A phenylalanine on an exposed strand marked the binding site on this target, a nucleotidyltransferase family protein from Desulfobacterales. A second phenylalanine sat beside it, and the surface ran on to helices lined with methionines and edged with charges.

The target sequence was: MNPTNPHLQNVVTQLCDTLTKAAIPHAMIGAMALGFYGIPRYTADIDLISDARHIESLLSSMQNLGYHCYHQTDFFAQFEALDPKAGQVDFLLMQTAEGRAMLSDSVIIQDEMLGRIPVVQPTDYAILKLMAMANNRDRRMHDGADLSTLIKADAAGLIHHAFTPLNLERIRQFAQRFGMTQLLSPLLP

The starting minibinder, 67 residues long, was: SRKERRKRVNELASRVEEIIKEAGDDLDEETLEEIYELAEEVAKFNPNAFKFVIIALYLKLDALAKR

The two are predicted to dock like this:
């Protein structure tokens, strides 16, 4: 369980409940996902994946929750609350079978404070993080540190038991395919 | 301006779509350099848009490599 701002907790609870009731596939990614794995990480960001085929329903559901879509492409949709204190919610929109598999493989966590929250598997989190790091020439310290911490926690058996342990071979194979071995190697034990 | 920032994000997304259609299996380092420059500019004001477009690029490239 990740300690978060009580207002942010209410937003996440209402968001996931609404999307589930609307049958819109969704799963938590980013810093909040780390919290559900058992890695404390403060964040004000609400980042999710969803299915691009559900974009019209997603837009409607978010409007009903009091959000305005201020940026939409085929790849993502970004929302801000009409109440500026409620913050922003960003969705990565999956268009491939592999991306949709991350949604179907996600784990629904029953959290005492937040309710039922779908969260991507740790292996999928790691692959998404590698993709994000590959085009960052300045080597963002946060992305690498988050991934390193996850790998260490997995090796120590500390990842929340509802999740599947990291599949390091699958992560390594992805890195080799796309020339990311130099990004990954320093993060391995 | 907001209009200009929106155009830059759309330009990055459009360029990624073109690369996927044109390159197929054979990505050119020079083409990737162009993406990196656009992405760095977008990252200054919308870091999540930058990240998500890049992730989408790699997801689509991964799907194409498995055909």
């Amino acid at each position: 369980m990740n300690p978060t701002n009580p207002h942010l907790q209410n937003v996440v609870t209402q968001l996931c409940d609404t999307l589930t009731k609307a049958a819109i596939p969704h799963a938590m990614i980013g810093a909040m996902a780390l919290g559900f794995y058992g890695i404390p990480r403060y964040t004000a960001d609400i980042d999710l994946i969803s299915d691009a085929r559900h974009i019209e329903s997603l837009l409607s559901s978010m409007q009903n929750l009091g959000y305005h879509c201020y940026h939409q492409t085929d790849f993502f949709a970004q929302f801000e609350a009409l109440d500026p204190k409620a913050g922003q919610v960003d969705f990565l929109l999956m268009q491939t079978a592999e991306g949709r598999a991350m949604l179907s493989d996600s784990v629904i966590i029953q959290d005492e404070m937040l309710g039922r929250i779908p969260v991507v598997q740790p292996t999928d989190y790691a692959i998404l993080k590698l993709m994000a790091m590959a085009n960052n020439r300045d080597r963002r310290m946060h992305d690498g540190a988050d991934l390193s911490t996850l790998i260490k926690a997995d090796a120590a058996g500390l990842i929340h038991h509802a999740f599947t342990p990291l599949n390091l071979e699958r992560i390594r194979q992805f890195a080799q395919r796309f020339g990311m071995t130099q990004l990954l190697s320093p993060l391995l034990p | 301006s907001r209009k200009e920032r929106r155009k830059r994000v759309n330009e990055l997304a459009s360029r990624v779509e073109e690369i996927i259609k044109e390159a197929g299996d054979d990505l050119d380092e020079e083409t990737l350099e162009e993406i990196y420059e656009l992405a760095e500019e977008v990252a200054k004001f919308n870091p999540n848009a930058f990240k998500f477009v890049i992730i989408a690029l790699y997801l689509k490239l991964d799907a194409l490599a498995k055909r």

All structures and binding effects described here were computed, and none has been confirmed by experiment.

Binder helix 3 lay across the site, with Ala49, Phe52 and Val53 on the target's strand residue Phe76, Ala56 on its neighbor Phe75, and Ile55, Tyr58 and Leu59 around target Met131. Helix 1 followed the target's Tyr70 to Phe76 stretch, while helix 2 reached its Asn135.

The first round changed Ala13 to Ser, Glu17 to Val and Asn48 to Gln, and came out ahead in the prediction. Glu17 had sat near the like charge of target Asp74; valine removed that charge and rested on Thr73 and Phe75. Ser13 traded alanine's packing for a hydrogen bond to target His71, Gln48 kept the hydrogen bonds to target Asp47 and Asp90, and binder Arg6 gained a salt bridge to target Glu80. Relief of repulsion plausibly helped, though no mutation was tested alone. All three entered the working design.

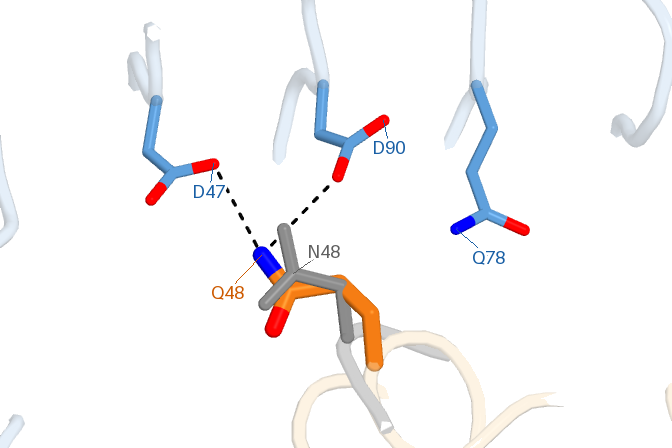
Asn48 to Gln beside target Asp47, Gln78 and Asp90, with the old side chain gray, the new one orange and target residues blue. The close-ups each come from a single predicted structure, whose polar contacts are dashed; the text goes by what most predictions agree on, which may be fewer bonds.

Tyr36 to Phe, Phe52 to Tyr and Tyr58 to His were together computed to be unfavorable. Phe36 lost the hydrogen bond to target Asn135, and the smaller His58 kept target Met131 and Phe178 but no longer reached Ala134 or Met180. Tyr52 did hydrogen-bond to target Asp47 and Asp90, but binder Gln48 lost its own bond to Asp47, so that gain looked partly like an exchange.

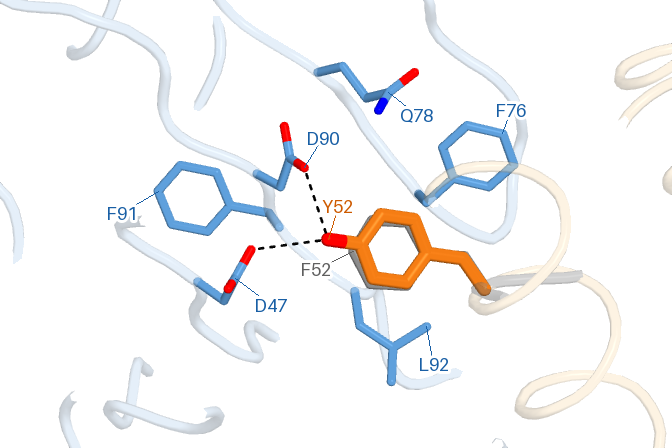
Phe52 to Tyr among target Asp47, Phe76, Asp90 and Leu92.

With Gln48 to Gly and Ala49 to Phe, the third round fell far behind in the prediction. The binder could not be placed reliably, leaving only the old contacts to reason from. Glycine had no side chain to offer target Asp47 and Asp90, and a phenyl ring probably crowded target Phe76 where a methyl had fitted.

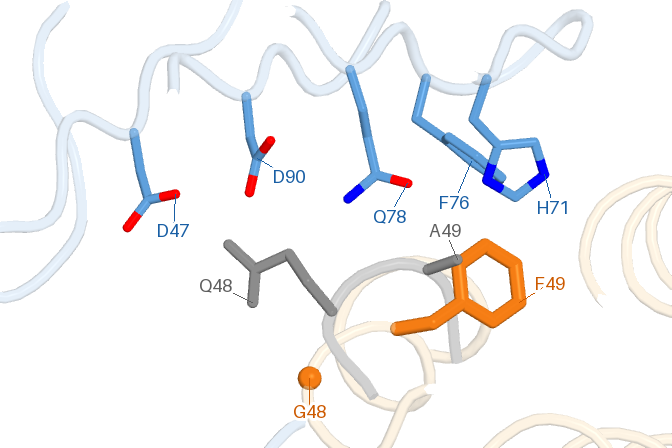
Ala49 to Phe and Gln48 to Gly near target Asp47, Phe76 and Asp90.

Round four combined Arg6 to His, Ala56 to Val and Leu59 to Val, and was computed to be strongly unfavorable. No dependable binding mode emerged. Histidine was unlikely to preserve the salt bridge to target Glu80, and Val59 shortened a side chain that had reached target Met94 and Met131. Val56, meanwhile, added branched bulk where alanine had met target Phe75.

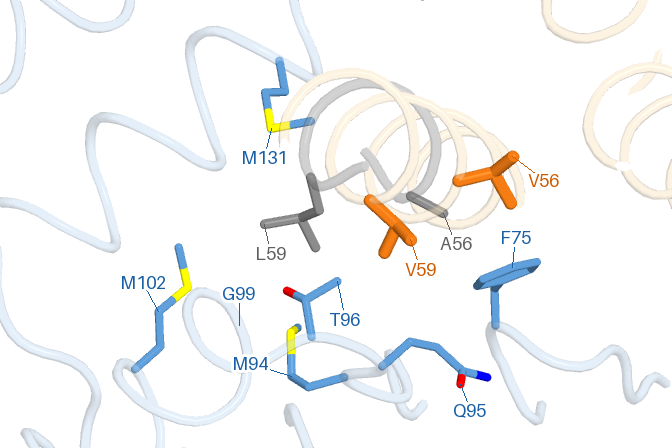
Leu59 to Val and Ala56 to Val with target Phe75, Met94 and Met131.

Next came Tyr36 to Pro and Leu61 to Ile, which the prediction put far behind. Ile61 still lay against target Phe178, but Pro36 gave up both the packing and the hydrogen bond at target Asn135. Proline, lacking a backbone NH, may also have distorted helix 2.

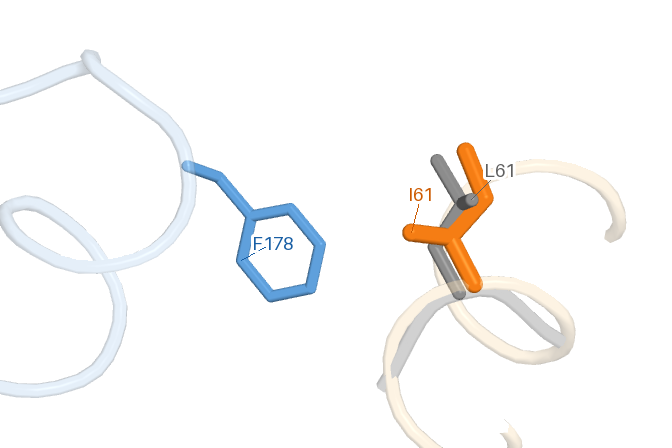
Leu61 to Ile next to target Phe178.

In round six, Ile20 to Val, Ile55 to Val and Ala63 to Arg were computed to be very unfavorable, leaving the binder's position uncertain. Each valine removed a carbon from a hydrophobic contact, position 20 on target Phe75 and position 55 among target Leu92, Met131 and Ala132. Arginine put a long, charged chain where alanine had touched target Thr96. Looser packing, crowding or both could have been responsible.

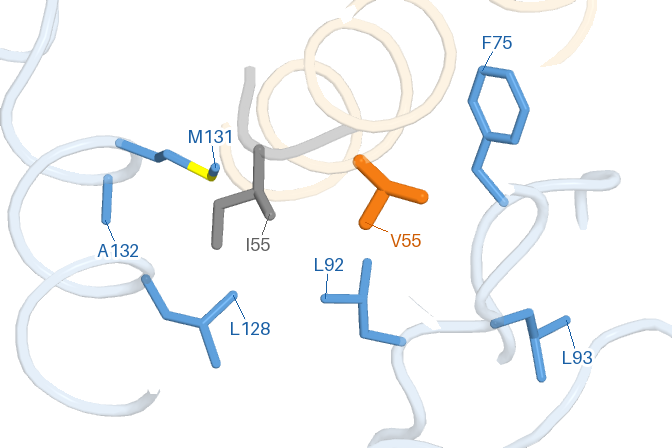
Ile55 to Val, overlaid on the earlier design's pose, with target Leu92, Met131 and Ala132.

Val17 to Thr, Asn46 to Thr and Ala56 to Leu also came out far behind in the prediction, without a trustworthy complex. Thr17 brought a hydroxyl to the contact with target Phe75, and Thr46 replaced an amide that had hydrogen-bonded to target His71 and Gln78. Position 56 had again been enlarged, suggesting that there was little room against Phe75.

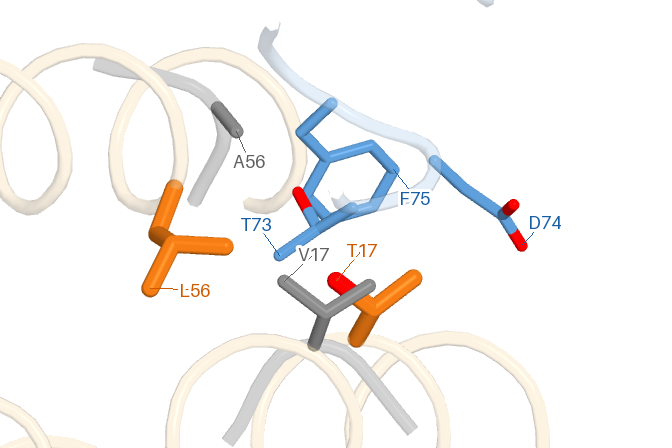
Val17 to Thr and Ala56 to Leu, overlaid on the earlier design's pose, by target Thr73, Asp74 and Phe75.

The eighth round changed Asn10 to Thr, Val17 to Met and Lys21 to Asn, and the computed effect was unfavorable. Thr10 lost asparagine's hydrogen bonds to target His71 and the Tyr70 backbone. Met17 held target Phe75 but not Thr73, and Asn21 gave up lysine's packing and its salt bridge to target Asp74. A new bridge from binder Arg2 to target Glu80 apparently did not compensate.

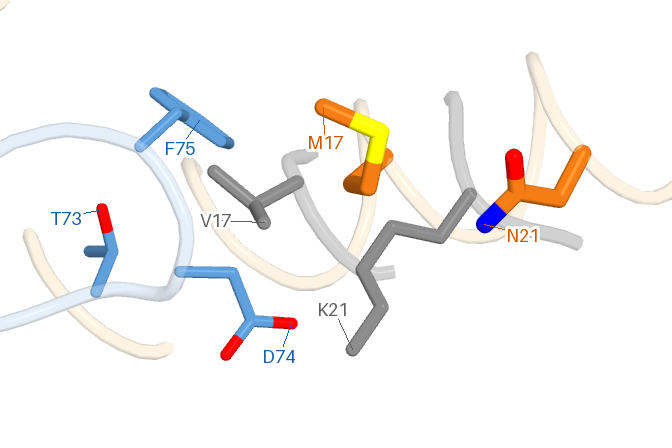
Val17 to Met and Lys21 to Asn alongside target Thr73, Asp74 and Phe75.

Asp62 to Glu with Ala65 to Val landed far behind in the prediction. Asp62 had formed a salt bridge with target Arg177 and leaned on Phe178, while Ala65 only grazed Arg177. The variant had no well-defined placement, and the old contacts did not explain so large a penalty for such modest changes.

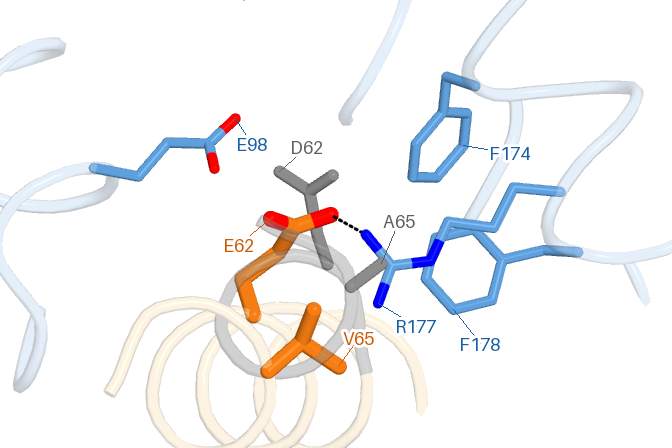
Asp62 to Glu and Ala65 to Val near target Glu98, Phe174, Arg177 and Phe178.

Round ten, still building on the first round's design, made Phe50 to Glu and Phe52 to Met, and was computed to be favorable. Phe50 had rested on target Asn136; glutamate instead formed a salt bridge with Arg139. Met52 retained the ring's contacts with target Phe76, Asp90 and Leu92 and added Gln78, perhaps because a flexible chain suited this partly polar strand surface. Binder Val53 regained contact with Phe76, although Tyr36 lost its hydrogen bond to target Asn135. Both mutations were carried forward.

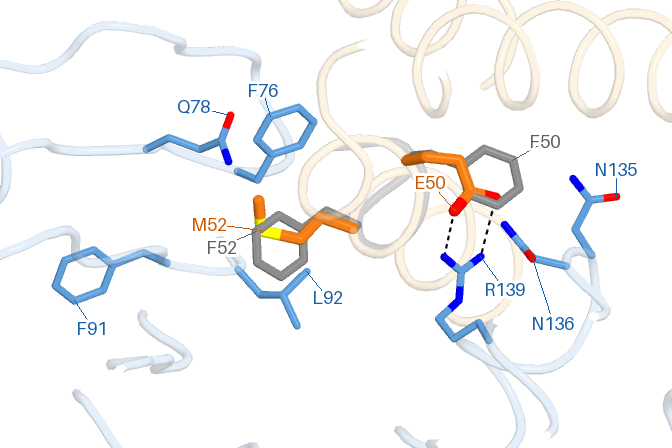
Phe52 to Met and Phe50 to Glu with target Phe76, Gln78, Leu92, Asn136 and Arg139.

Ile35 to Val and Tyr36 to Lys came out behind the new working design in the prediction. Position 35 had no lasting target contact either way, and Lys36 lay on target Asn135 as tyrosine had. Binder Asn46 lost its hydrogen bond to target His71, but the mutated sites themselves offered no clear cause.

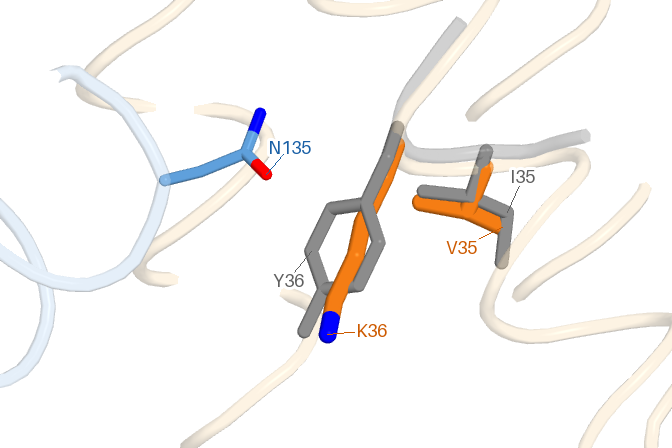
Tyr36 to Lys and Ile35 to Val with target Asn135.

For Lys51 to Arg and Ala56 to Val, the computed result was strongly unfavorable, with no reliable docking. Lys51 had occupied a mixed-charge spot, bridging to target Asp143 close to Lys129 and Arg139, where a broader guanidinium might have fitted poorly. Still, every variant that enlarged Ala56 had fallen far behind, which made crowding at target Phe75 the recurring suspect.

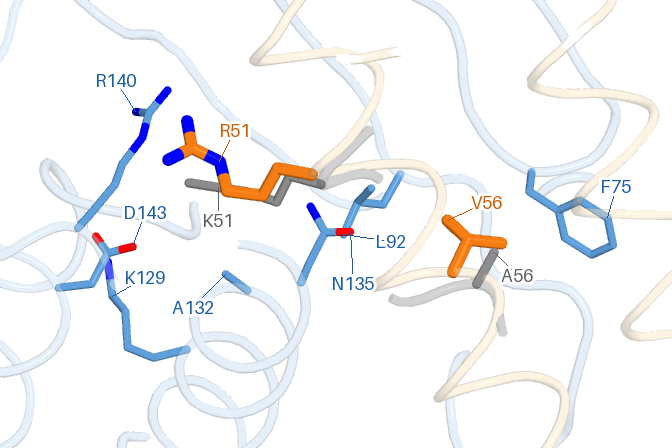
Lys51 to Arg and Ala56 to Val with target Phe75, Lys129, Ala132 and Asp143.

Round thirteen introduced Asn10 to Arg and Val53 to Ile, and the prediction placed it ahead. Arg10 stayed against target His71 while losing asparagine's hydrogen bonds, and Ile53 stayed on target Phe76. Isoleucine's extra carbon may have filled that contact better, and both new residues generally suit helices better than those they replaced, but the contacts alone showed no gain. The pair joined the working design.

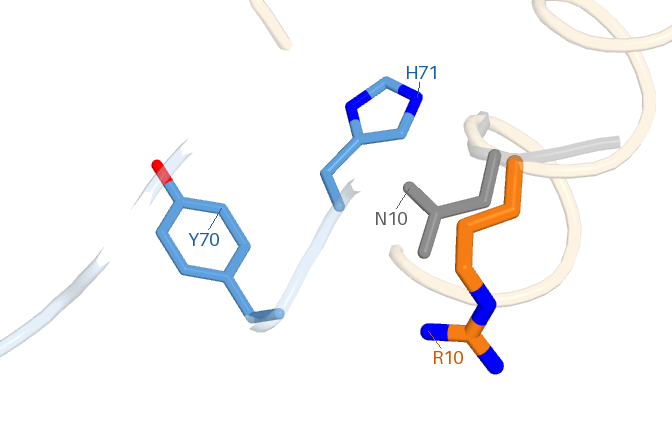
Asn10 to Arg beside target Tyr70 and His71.

Arg10 to Ile, Glu40 to Trp and Ala49 to Tyr were computed to be highly unfavorable, and the binding mode was unresolved. Arg10 had lain on target His71, whereas Glu40 had no stable partner on the target. As in round three, a ring replaced the alanine facing target Phe76, again pointing to a lack of space without proving it.

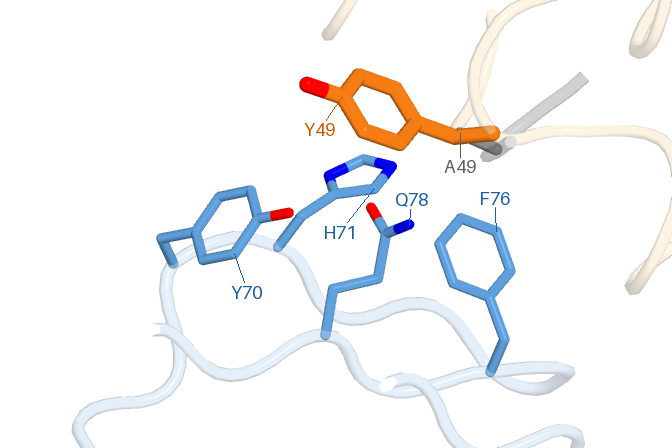
Ala49 to Tyr among target Tyr70, His71, Phe76 and Gln78.

Changing Met52 to Glu and Asp62 to Ile put the design far behind in the prediction, with no convincing fit to the target. In the old arrangement, Glu52 would have set a carboxylate against target Phe76 and Leu92, next to the like charge of Asp90. Ile62 could not have kept the salt bridge to target Arg177.

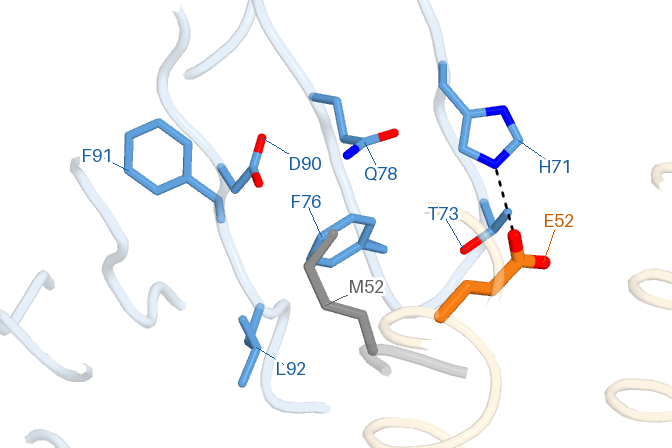
Met52 to Glu with target Phe76, Gln78, Asp90 and Leu92.

Round sixteen paired Tyr36 to Lys with Glu40 to Ser and came out about level in the prediction, so the working design stood. Lys36 kept the contact with target Asn135, which Ser40 just brushed. Binder Glu50 and Lys51 lost their salt bridges to target Arg140 and Asp143, perhaps offset as Lys51 escaped the like charge of target Lys129. Lysine at 36 thus seemed tolerable here, and could not simply be blamed for round eleven.

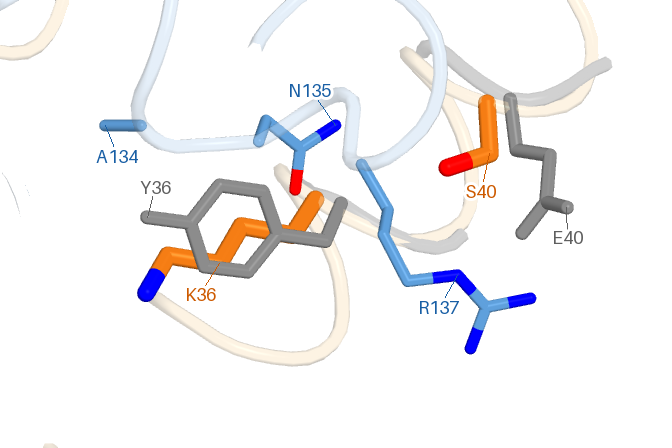
Glu40 to Ser and Tyr36 to Lys near target Ala134, Asn135 and Arg137.

The best design overall was that of round thirteen, carrying Asn10 to Arg, Ala13 to Ser, Glu17 to Val, Asn48 to Gln, Phe50 to Glu, Phe52 to Met and Val53 to Ile. It came out far ahead of the start in the prediction, with a confidently modelled interface.

Its sequence was: SRKERRKRVRELSSRVVEIIKEAGDDLDEETLEEIYELAEEVAKFNPQAEKMIIIALYLKLDALAKR

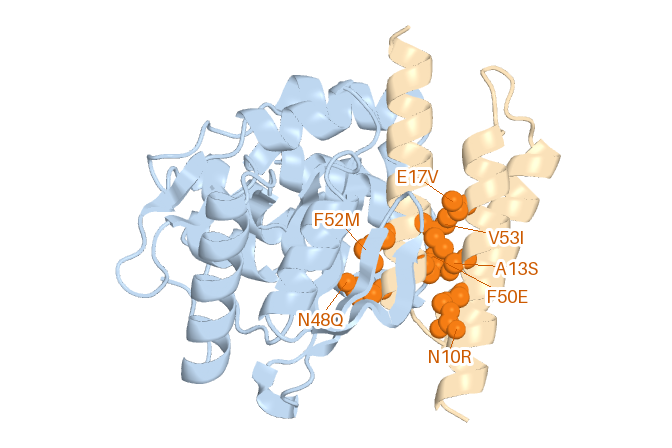
The whole final complex, with the target pale blue, the binder pale orange and side chains that differ from the start as orange spheres.

The predictions favored a closely fitted hydrophobic face on binder helix 3: alanines at 49 and 56 against target Phe76 and Phe75, Met52 and Ile53 over Phe76, and full-sized Ile55, Tyr58 and Leu59 around target Met131. On helix 1 they favored valine over an acid at 17, near target Asp74, and Ser13 and Arg10 at target His71. Polar partners completed the rim, with amides at 46 and 48 for the target's strands, Arg6 for its Glu80, Lys21 for its Asp74, Glu50 for its Arg139 or Arg140, and Asp62 for its Arg177. They disfavored variants with more bulk at 49 or 56, trimmed core side chains, an acid at 52, proline at 36 or a replacement for Asp62. Because the mutations always came in groups, each single-position preference remained an inference.